User: What is the starting design, and how does it sit? The target is a bacterial PadR family transcriptional regulator, and the binder is an antibody Fv.

Target: MSKPSRTPQLGEFERAVLLSVLGLGSGAYGVAVRNELEARLERSVSLGAVYTTLDRLEEKGFVSSRHGEPTPQRGGRAKKFFTVEGAGMEALEQSRRAADALWAMSPLRGTR

Starting design: VH: QVQLQESGPGLVKPSQTLSLTCTVSAYSFPPGYSWNWIRQHPGKGLEWIGYIILGWYTNYNPSLKSRVTISRDTSKNQFSLKLSSVTAADTAVYYCARSDVQTAIGSWGQGTTLTVSS VL: DIQMTQSPSSLSASVGDRVTITCRASQNIYKNVAWYQQKPGKVPKPLIYSASSLESGVPSRFSGSGSGTDFTLTISSLQPEDVATYFCHQYMFLPRTFGAGTKLELK

Predicted complex (target, then binder):
């Protein structure tokens, strides 16, 4: 069975952004992602960093984007919305499995 | 076709914790879906409680967030709802449901009635 | 939270009538609206997603329209089996929210 020679990796911020897109669903645009990250991480998050990361995730095929319809109330500008693709879901699952394996070796593993 | 079946106690006393389980009969938990709990109060509309994605990523309705836990047991093809400190206001029909992550709820369980009675 | 204001709360119509139910979102949700049919004692059944896309197996007399804040479910020619309560649902923002429902009865 032939497989690719390399598996994509998620950086820490990439994972956070990708999870925020997933959790926001069809309302996932840059400002919403930034706001969700700030709420969950309880710290300031740069909108520029969010867009740079979304672009990188799109280049990797983990998200896709579309433009919403312009509205008169916002000067006619369309928002760019993001959707998590199947490859992005797989990357998130791989990221979680790797973390779980490492934590299973730790004395800090909680009772369950 | 995914099939969803709720199970739970039917009757719970005030201040106790409600535990409900949803068994997913036709499939395991493929990625790309959210696994939701929704309730319907007598004579009223539907209220989204929350969901779990990927077996660990949750979002809850802020109105319930302090009292709600949703979890998944992949080995049993189940996901569960715990709602603590129940009152009469929590009396409702509870549904489990599946949605594609980026779209509306598509598959509903049969519903189970929970009555909170002193 | 996005409020979904649904009207009318109830209506009566005759077989063959054109029925229109409306739903207004408290802010722009683009086309992220679904419609559900719930018959008495039954679970909600999906009818429409993305404001106008018909779910598989739903009769073509059902249609949806709208975008932004104003949405409409239409039954072109009412049938006896269409007696139900109809709900709109927004899935753009969390928490996900539903309209209060429209109870449709036969005259």

Expert: VH CDR-H2 covers the target's helical Leu19, Leu22 and Gly23 and hydrogen-bonds to Arg40, while VL meets loop residues Ser26 and Gly27 and strand residue Phe81. Numbering is sequential along each chain, and residues without VH or VL belong to the target. All structures and binding effects here come from computation, not measurement.

User: What happens with leucine in place of VH Gln102 and arginine in place of VL Tyr30?

Expert: Predicted affinity is lower. The glutamine packs against Gly25 and Thr83, and the tyrosine against Gly68, Glu69 and Phe81. The mutant has no reliable pose, so its contacts are unknown.

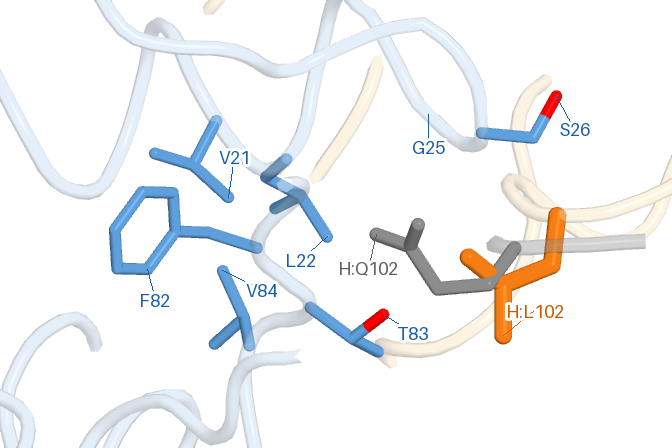
Leucine in place of VH Gln102 near Gly25 and Thr83, with the old side chain gray, the new orange and target residues blue. These views use one predicted model apiece and draw its polar contacts as dashes; the text goes by what most predictions agree on, which may be fewer bonds.

User: And phenylalanine in place of VH Trp56, serine in place of VH Tyr57, alanine in place of VL Tyr30 and histidine in place of VL Tyr91?

Expert: This is a far poorer predicted binder, with no dependable placement. The original VH rings cover Leu19, Gly23, Arg40 and Arg96, so shrinking them may strip away useful packing.

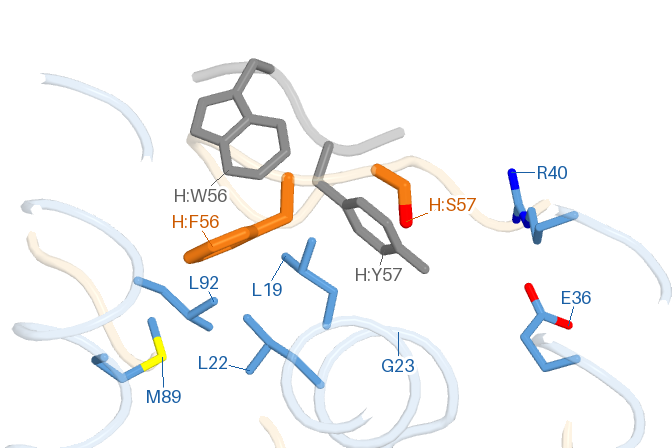
Serine in place of VH Tyr57 and phenylalanine in place of VH Trp56, near Leu19 and Arg40.

User: What about isoleucine in place of VH Pro31, leucine in place of VH Ile53, phenylalanine in place of VH Tyr57 and tryptophan in place of VL Phe93?

Expert: These are expected to enhance affinity, and all four enter the current lead. The VH positions keep their partners: 31 on Met89, 53 on Leu22, and 57 on Leu19, Gly23 and Arg40. VL Trp93 reaches Gly27, Tyr29 and Phe81, where phenylalanine has no steady contact. Its broader ring plausibly helps, though no mutation is isolated.

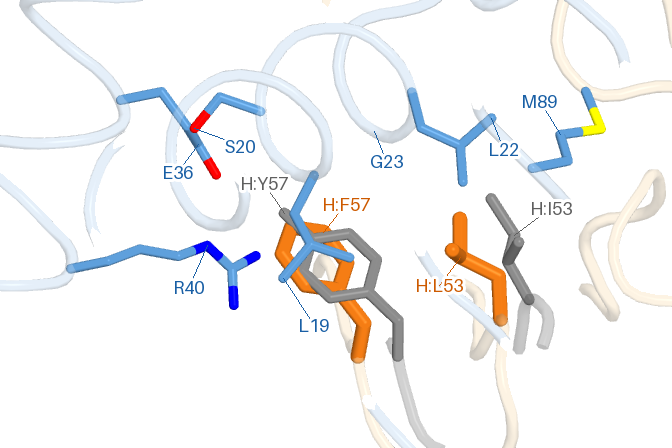
Phenylalanine in place of VH Tyr57 and leucine in place of VH Ile53, near Leu19, Leu22 and Gly23.

User: How about tyrosine in place of VH Ile31, histidine in place of VH Tyr51, glutamate in place of VH Asn59 and lysine in place of VL Asn32?

Expert: Predicted affinity is much lower than the current lead's, and the pose is uncertain. Hydrogen bonds from VH Tyr51 to the Gly23 backbone and VL Asn32 to Ser26 may be casualties.

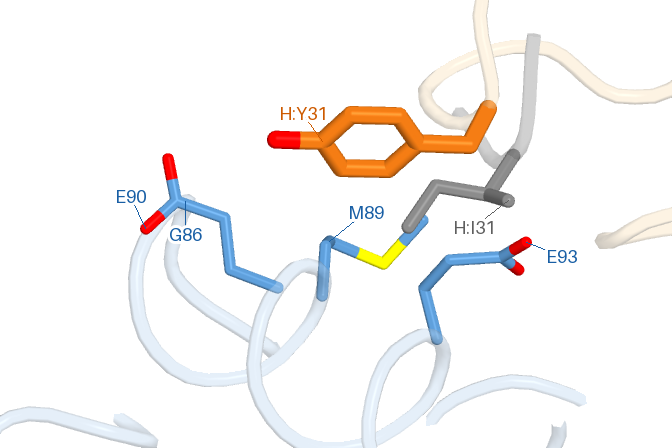
Tyrosine in place of VH Ile31, near Met89 and Glu93.

User: Threonine in place of VH Tyr51 and glycine in place of VH Phe57?

Expert: The mutant is a poorer predicted binder. Threonine loses the Gly23 hydrogen bond, and glycine only grazes Arg40, leaving Leu19 and Gly23. Both appear too small for the job, although VH Trp56 picks up packing on Arg40.

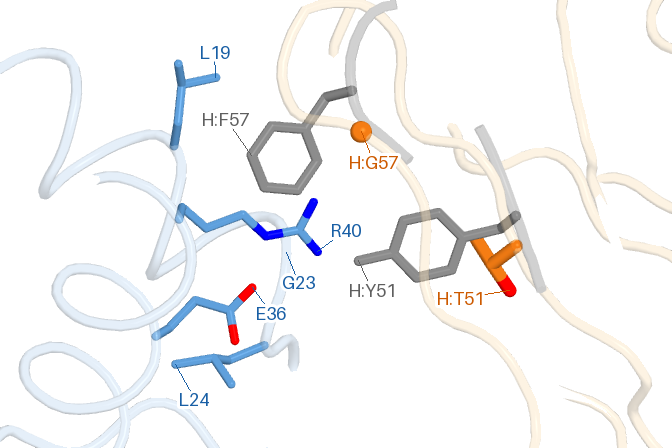
Glycine in place of VH Phe57 and threonine in place of VH Tyr51, near Leu19, Gly23 and Arg40.

User: What of serine in place of VH Tyr51, phenylalanine in place of VH Leu53, threonine in place of VL Asn32 and valine in place of VL Arg96?

Expert: They are expected to reduce affinity greatly. No trustworthy pose emerges, but the residues replaced supply the Gly23 and Ser26 hydrogen bonds and packing on Leu22.

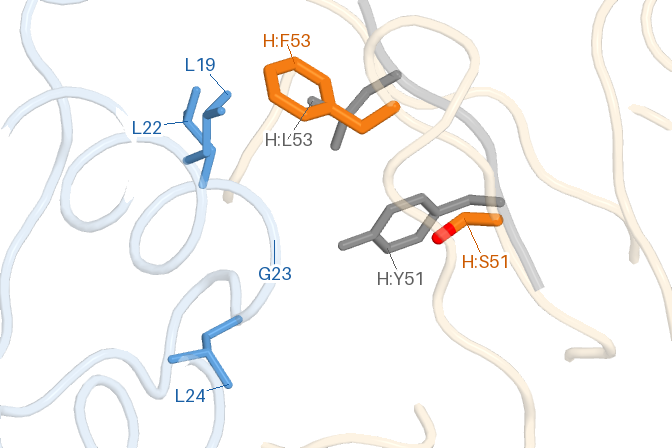
Phenylalanine in place of VH Leu53 and serine in place of VH Tyr51, near Leu22 and Gly23.

User: And leucine in place of VH Phe57, histidine in place of VH Gln102, histidine in place of VL Met92 and isoleucine in place of VL Trp93?

Expert: Predicted affinity is far lower. VH His102 adds hydrogen bonds to the Gly25 and Val84 backbones, but VH Leu57 keeps only Leu19. VL His92 retains the backbone bond to Gly27 while leaving Phe81, and VL Ile93 gives up the tryptophan's contacts. Lost packing seems to outweigh the new bonds.

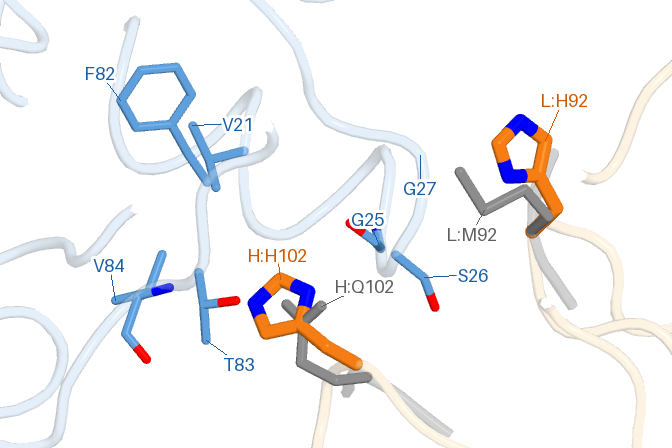
Histidine in place of both VH Gln102 and VL Met92, near Gly25, Gly27 and Thr83.

User: Glutamate in place of VH Leu53 and histidine in place of VL Tyr30?

Expert: The result is a much poorer predicted binder that cannot be placed confidently. A charge where leucine meets nonpolar Leu22 is probably costly, and histidine may cover Phe81 less well.

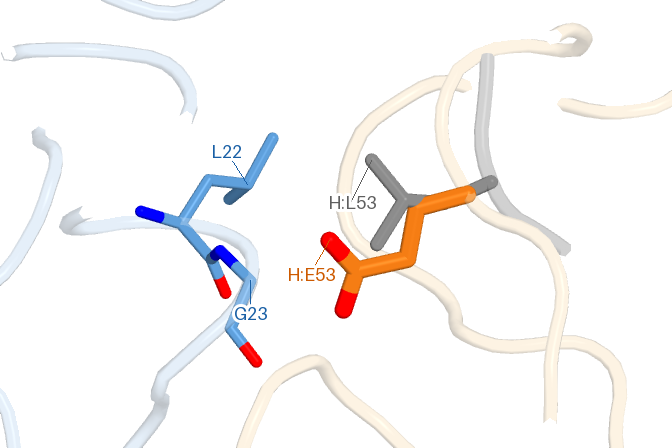
Glutamate in place of VH Leu53, laid onto the earlier design's pose, near Leu22 and Gly23.

User: What about proline in place of VH Gly32 and tyrosine in place of VH Gln102?

Expert: Predicted affinity is about unchanged, so the current lead stays. Proline gains packing on Met89 as VH Ile31 loses it. Tyrosine keeps Gly25 and Thr83, trading a hydrogen bond with Ser26 for one to the Val84 backbone. These look like even exchanges.

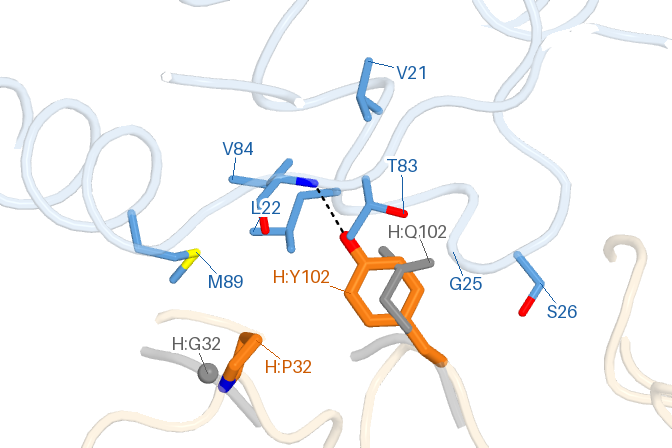
Tyrosine in place of VH Gln102 and proline in place of VH Gly32, near Thr83, Val84 and Met89.

User: Proline in place of VH Leu53, methionine in place of VH Leu54, valine in place of VL Tyr30 and lysine in place of VL Arg96?

Expert: A large reduction in affinity is expected, and the binding mode is unresolved. Both leucines rest on Leu22, and proline could distort their loop, while valine removes the ring facing Phe81.

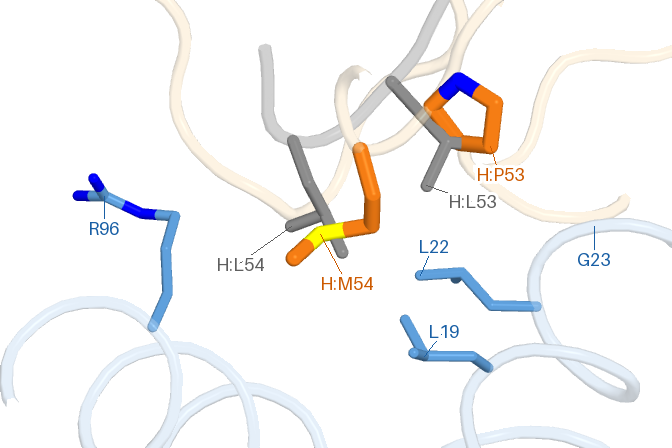
Methionine in place of VH Leu54 and proline in place of VH Leu53, near Leu19 and Leu22.

User: Within VH, what about phenylalanine in place of both VH Tyr51 and VH Leu53, tyrosine in place of VH Phe57 and arginine in place of VH Thr58?

Expert: Predicted affinity is much lower. Without the hydroxyl, position 51 loses its Gly23 bond, and neither 57 nor 58 still engages Arg40. VH Phe53 adds Met89 and VH Tyr57 bonds to the Leu19 backbone, apparently too little compensation.

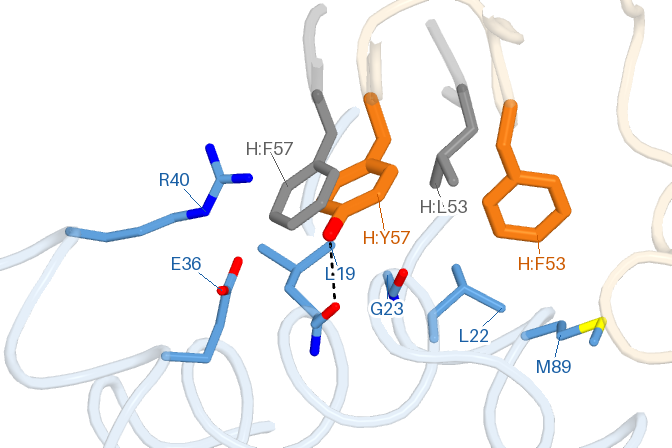
Tyrosine in place of VH Phe57 and phenylalanine in place of VH Leu53, near Leu19, Leu22 and Met89.

User: And methionine in place of VH Leu53, with isoleucine in place of VH Leu54, VH Phe57 and VL Trp93?

Expert: This is a far poorer predicted binder, lacking a credible pose. All the replacements are hydrophobic, which suggests that shape also matters against Leu22, Gly23 and Phe81.

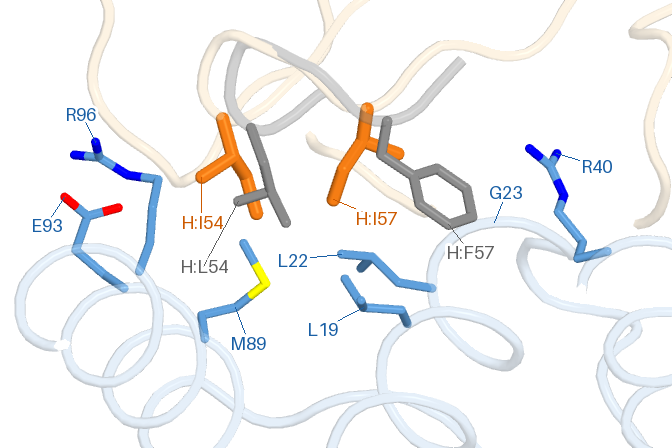
Isoleucine in place of both VH Leu54 and VH Phe57, near Leu19, Leu22 and Arg40.

User: Phenylalanine in place of VH Leu53 and valine in place of VH Thr58?

Expert: The pair is expected to reduce affinity sharply. Phenylalanine again touches Leu22 and Met89, but VH Leu54 leaves Leu22, and position 58 loses its backbone bond to Arg40. Valine has the same backbone groups, so the loop may be shifting.

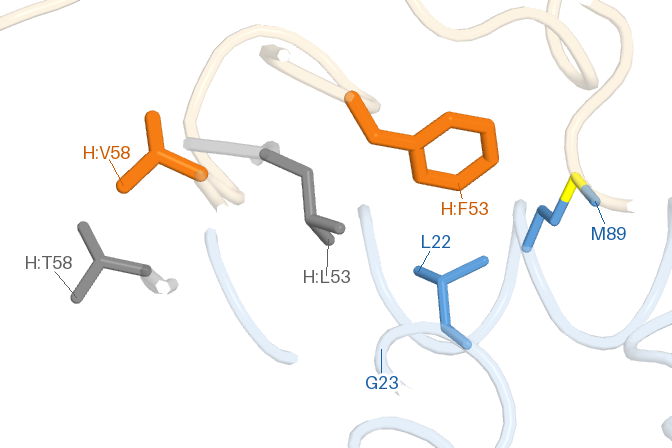
Phenylalanine in place of VH Leu53 and valine in place of VH Thr58, near Leu22 and Met89.

User: What about glutamate in place of VH Leu54 and serine in place of VL Asn32?

Expert: Predicted affinity is far lower. Position 54 moves from Leu22 to Met89, neither a natural partner for a charge. Serine, perhaps too short, loses the Ser26 bond, and VH Thr58 releases Arg40.

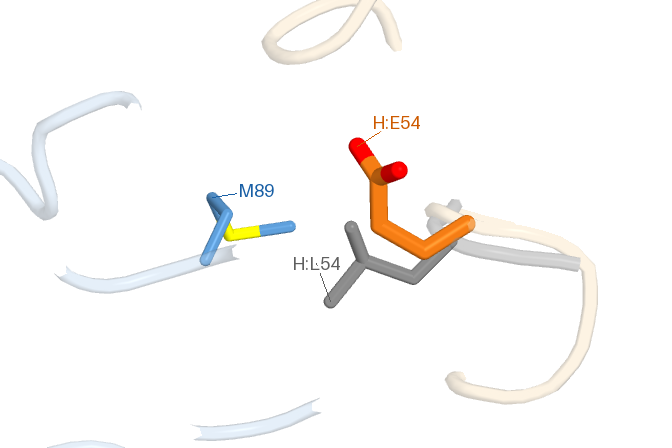
Glutamate in place of VH Leu54 near Met89, with the old binder laid onto the new pose.

User: Histidine in place of VH Ile31 and glutamine in place of VH Leu54?

Expert: They make a poorer predicted binder. Histidine stays on Met89, and glutamine also goes there, abandoning Leu22. Polar side chains seem ill suited to this hydrophobic patch.

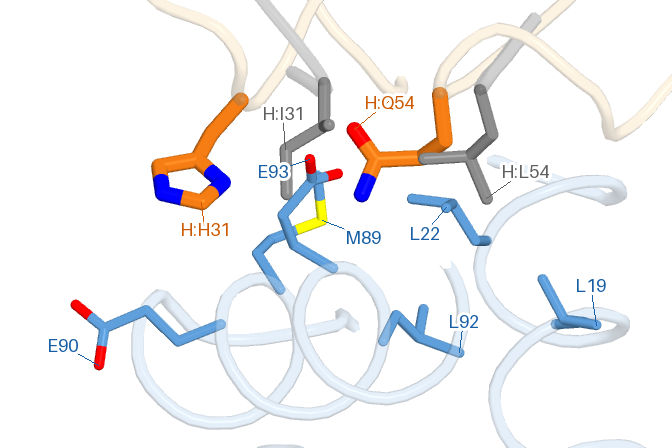
Glutamine in place of VH Leu54 and histidine in place of VH Ile31, near Leu22 and Met89.

User: And alanine in place of VH Asn59 with aspartate in place of VL Asn32?

Expert: Predicted affinity is much lower, even though aspartate keeps the Ser26 bond and adds a salt bridge to Arg66. Alanine loses only glancing contacts, but VH Tyr51 switches its bond from Gly23 to Leu22, VH Leu54 leaves Leu22 and VH Phe57 leaves Arg40. That rearrangement may be responsible.

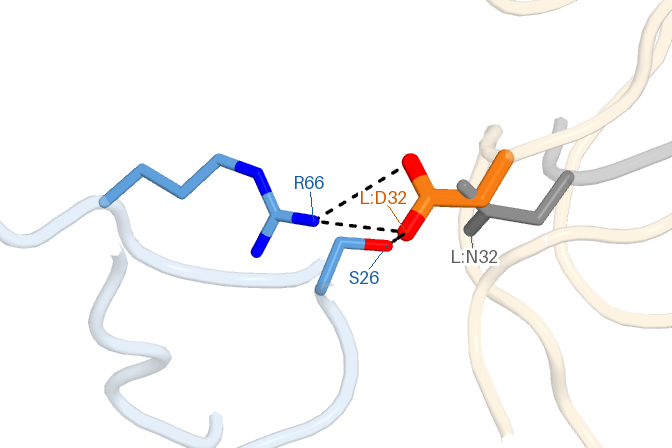
Aspartate in place of VL Asn32, near Ser26 and Arg66.

User: How about asparagine in place of VH Gly32, serine in place of VH Tyr51, valine in place of VL Asn28 and threonine in place of VL Tyr30?

Expert: These are expected to reduce affinity. Serine loses the Gly23 bond, and threonine keeps Phe81 but not Gly68 or Glu69, probably for lack of reach. The other two mutations remove only faint contacts.

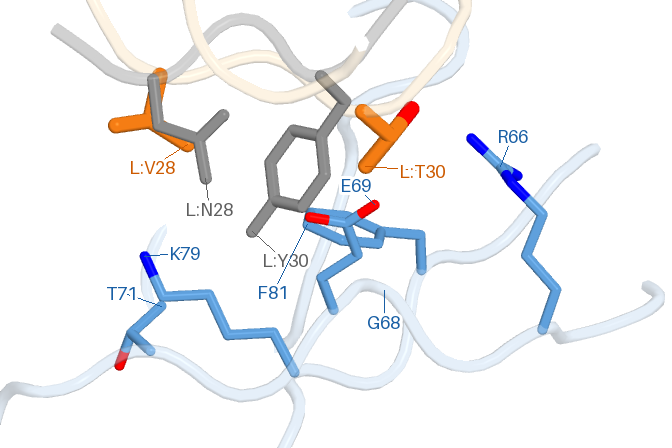
Threonine in place of VL Tyr30 and valine in place of VL Asn28, near Gly68, Glu69 and Phe81.

User: What about tyrosine in place of VH Ser34 and phenylalanine in place of VL Leu94?

Expert: This is a better predicted binder and becomes the current lead. Serine has no steady contact, whereas tyrosine packs on Gly23 and hydrogen-bonds to the backbones of Leu22, Gly23 and Gly25. Phenylalanine rests on Leu24, which leucine only brushes. Both rings appear to fill unused space, though their contributions cannot be separated.

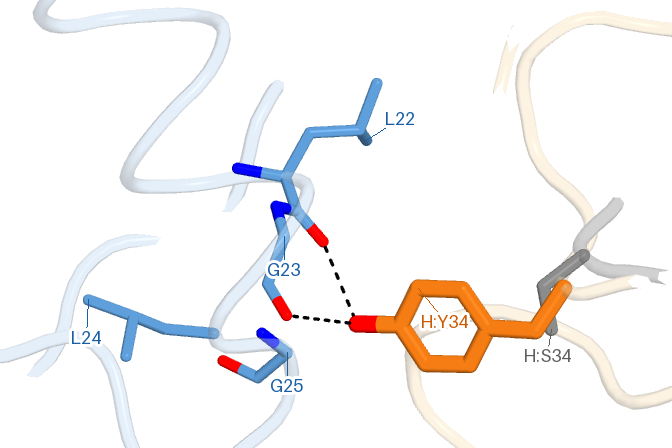
Tyrosine in place of VH Ser34, near Leu22, Gly23 and Gly25.

User: Which design is best overall?

Expert: That mutant, a far better predicted binder than the start, with a moderately confident interface. It carries VH Ile31, VH Tyr34, VH Leu53, VH Phe57, VL Trp93 and VL Phe94.

Final design: VH: QVQLQESGPGLVKPSQTLSLTCTVSAYSFPIGYYWNWIRQHPGKGLEWIGYILLGWFTNYNPSLKSRVTISRDTSKNQFSLKLSSVTAADTAVYYCARSDVQTAIGSWGQGTTLTVSS VL: DIQMTQSPSSLSASVGDRVTITCRASQNIYKNVAWYQQKPGKVPKPLIYSASSLESGVPSRFSGSGSGTDFTLTISSLQPEDVATYFCHQYMWFPRTFGAGTKLELK

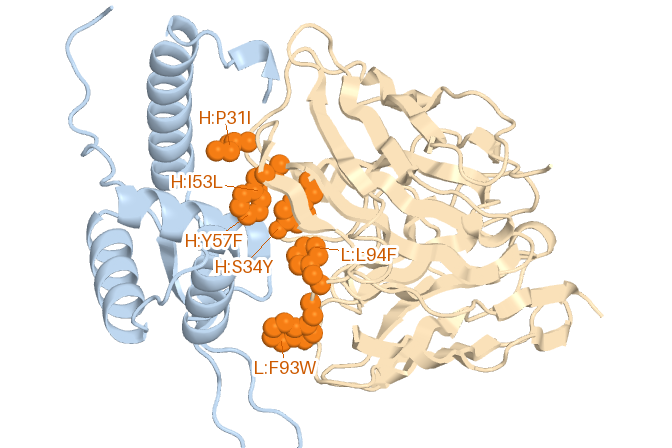
The whole final complex, target pale blue and binder pale orange, with side chains that differ from the start as orange spheres.

User: What does this target want from a binder?

Expert: The predictions favor aliphatic side chains at VH 31 and 53 against Leu22, and tyrosines at VH 34 and 51 to reach the backbone around Gly23. They favor rings at VH 56 and 57 over Leu19, Gly23 and Arg40, with VH Thr58 bonding to Arg40. In VL, they favor Tyr30, Met92 and Trp93 around Phe81, Asn32 bonding to Ser26, and Phe94 on Leu24.

Because mutations come in groups, the cautions are inferences: avoid shrinking these rings, putting polar or charged residues at VH 53 or 54, or trading established packing for an extra hydrogen bond or salt bridge.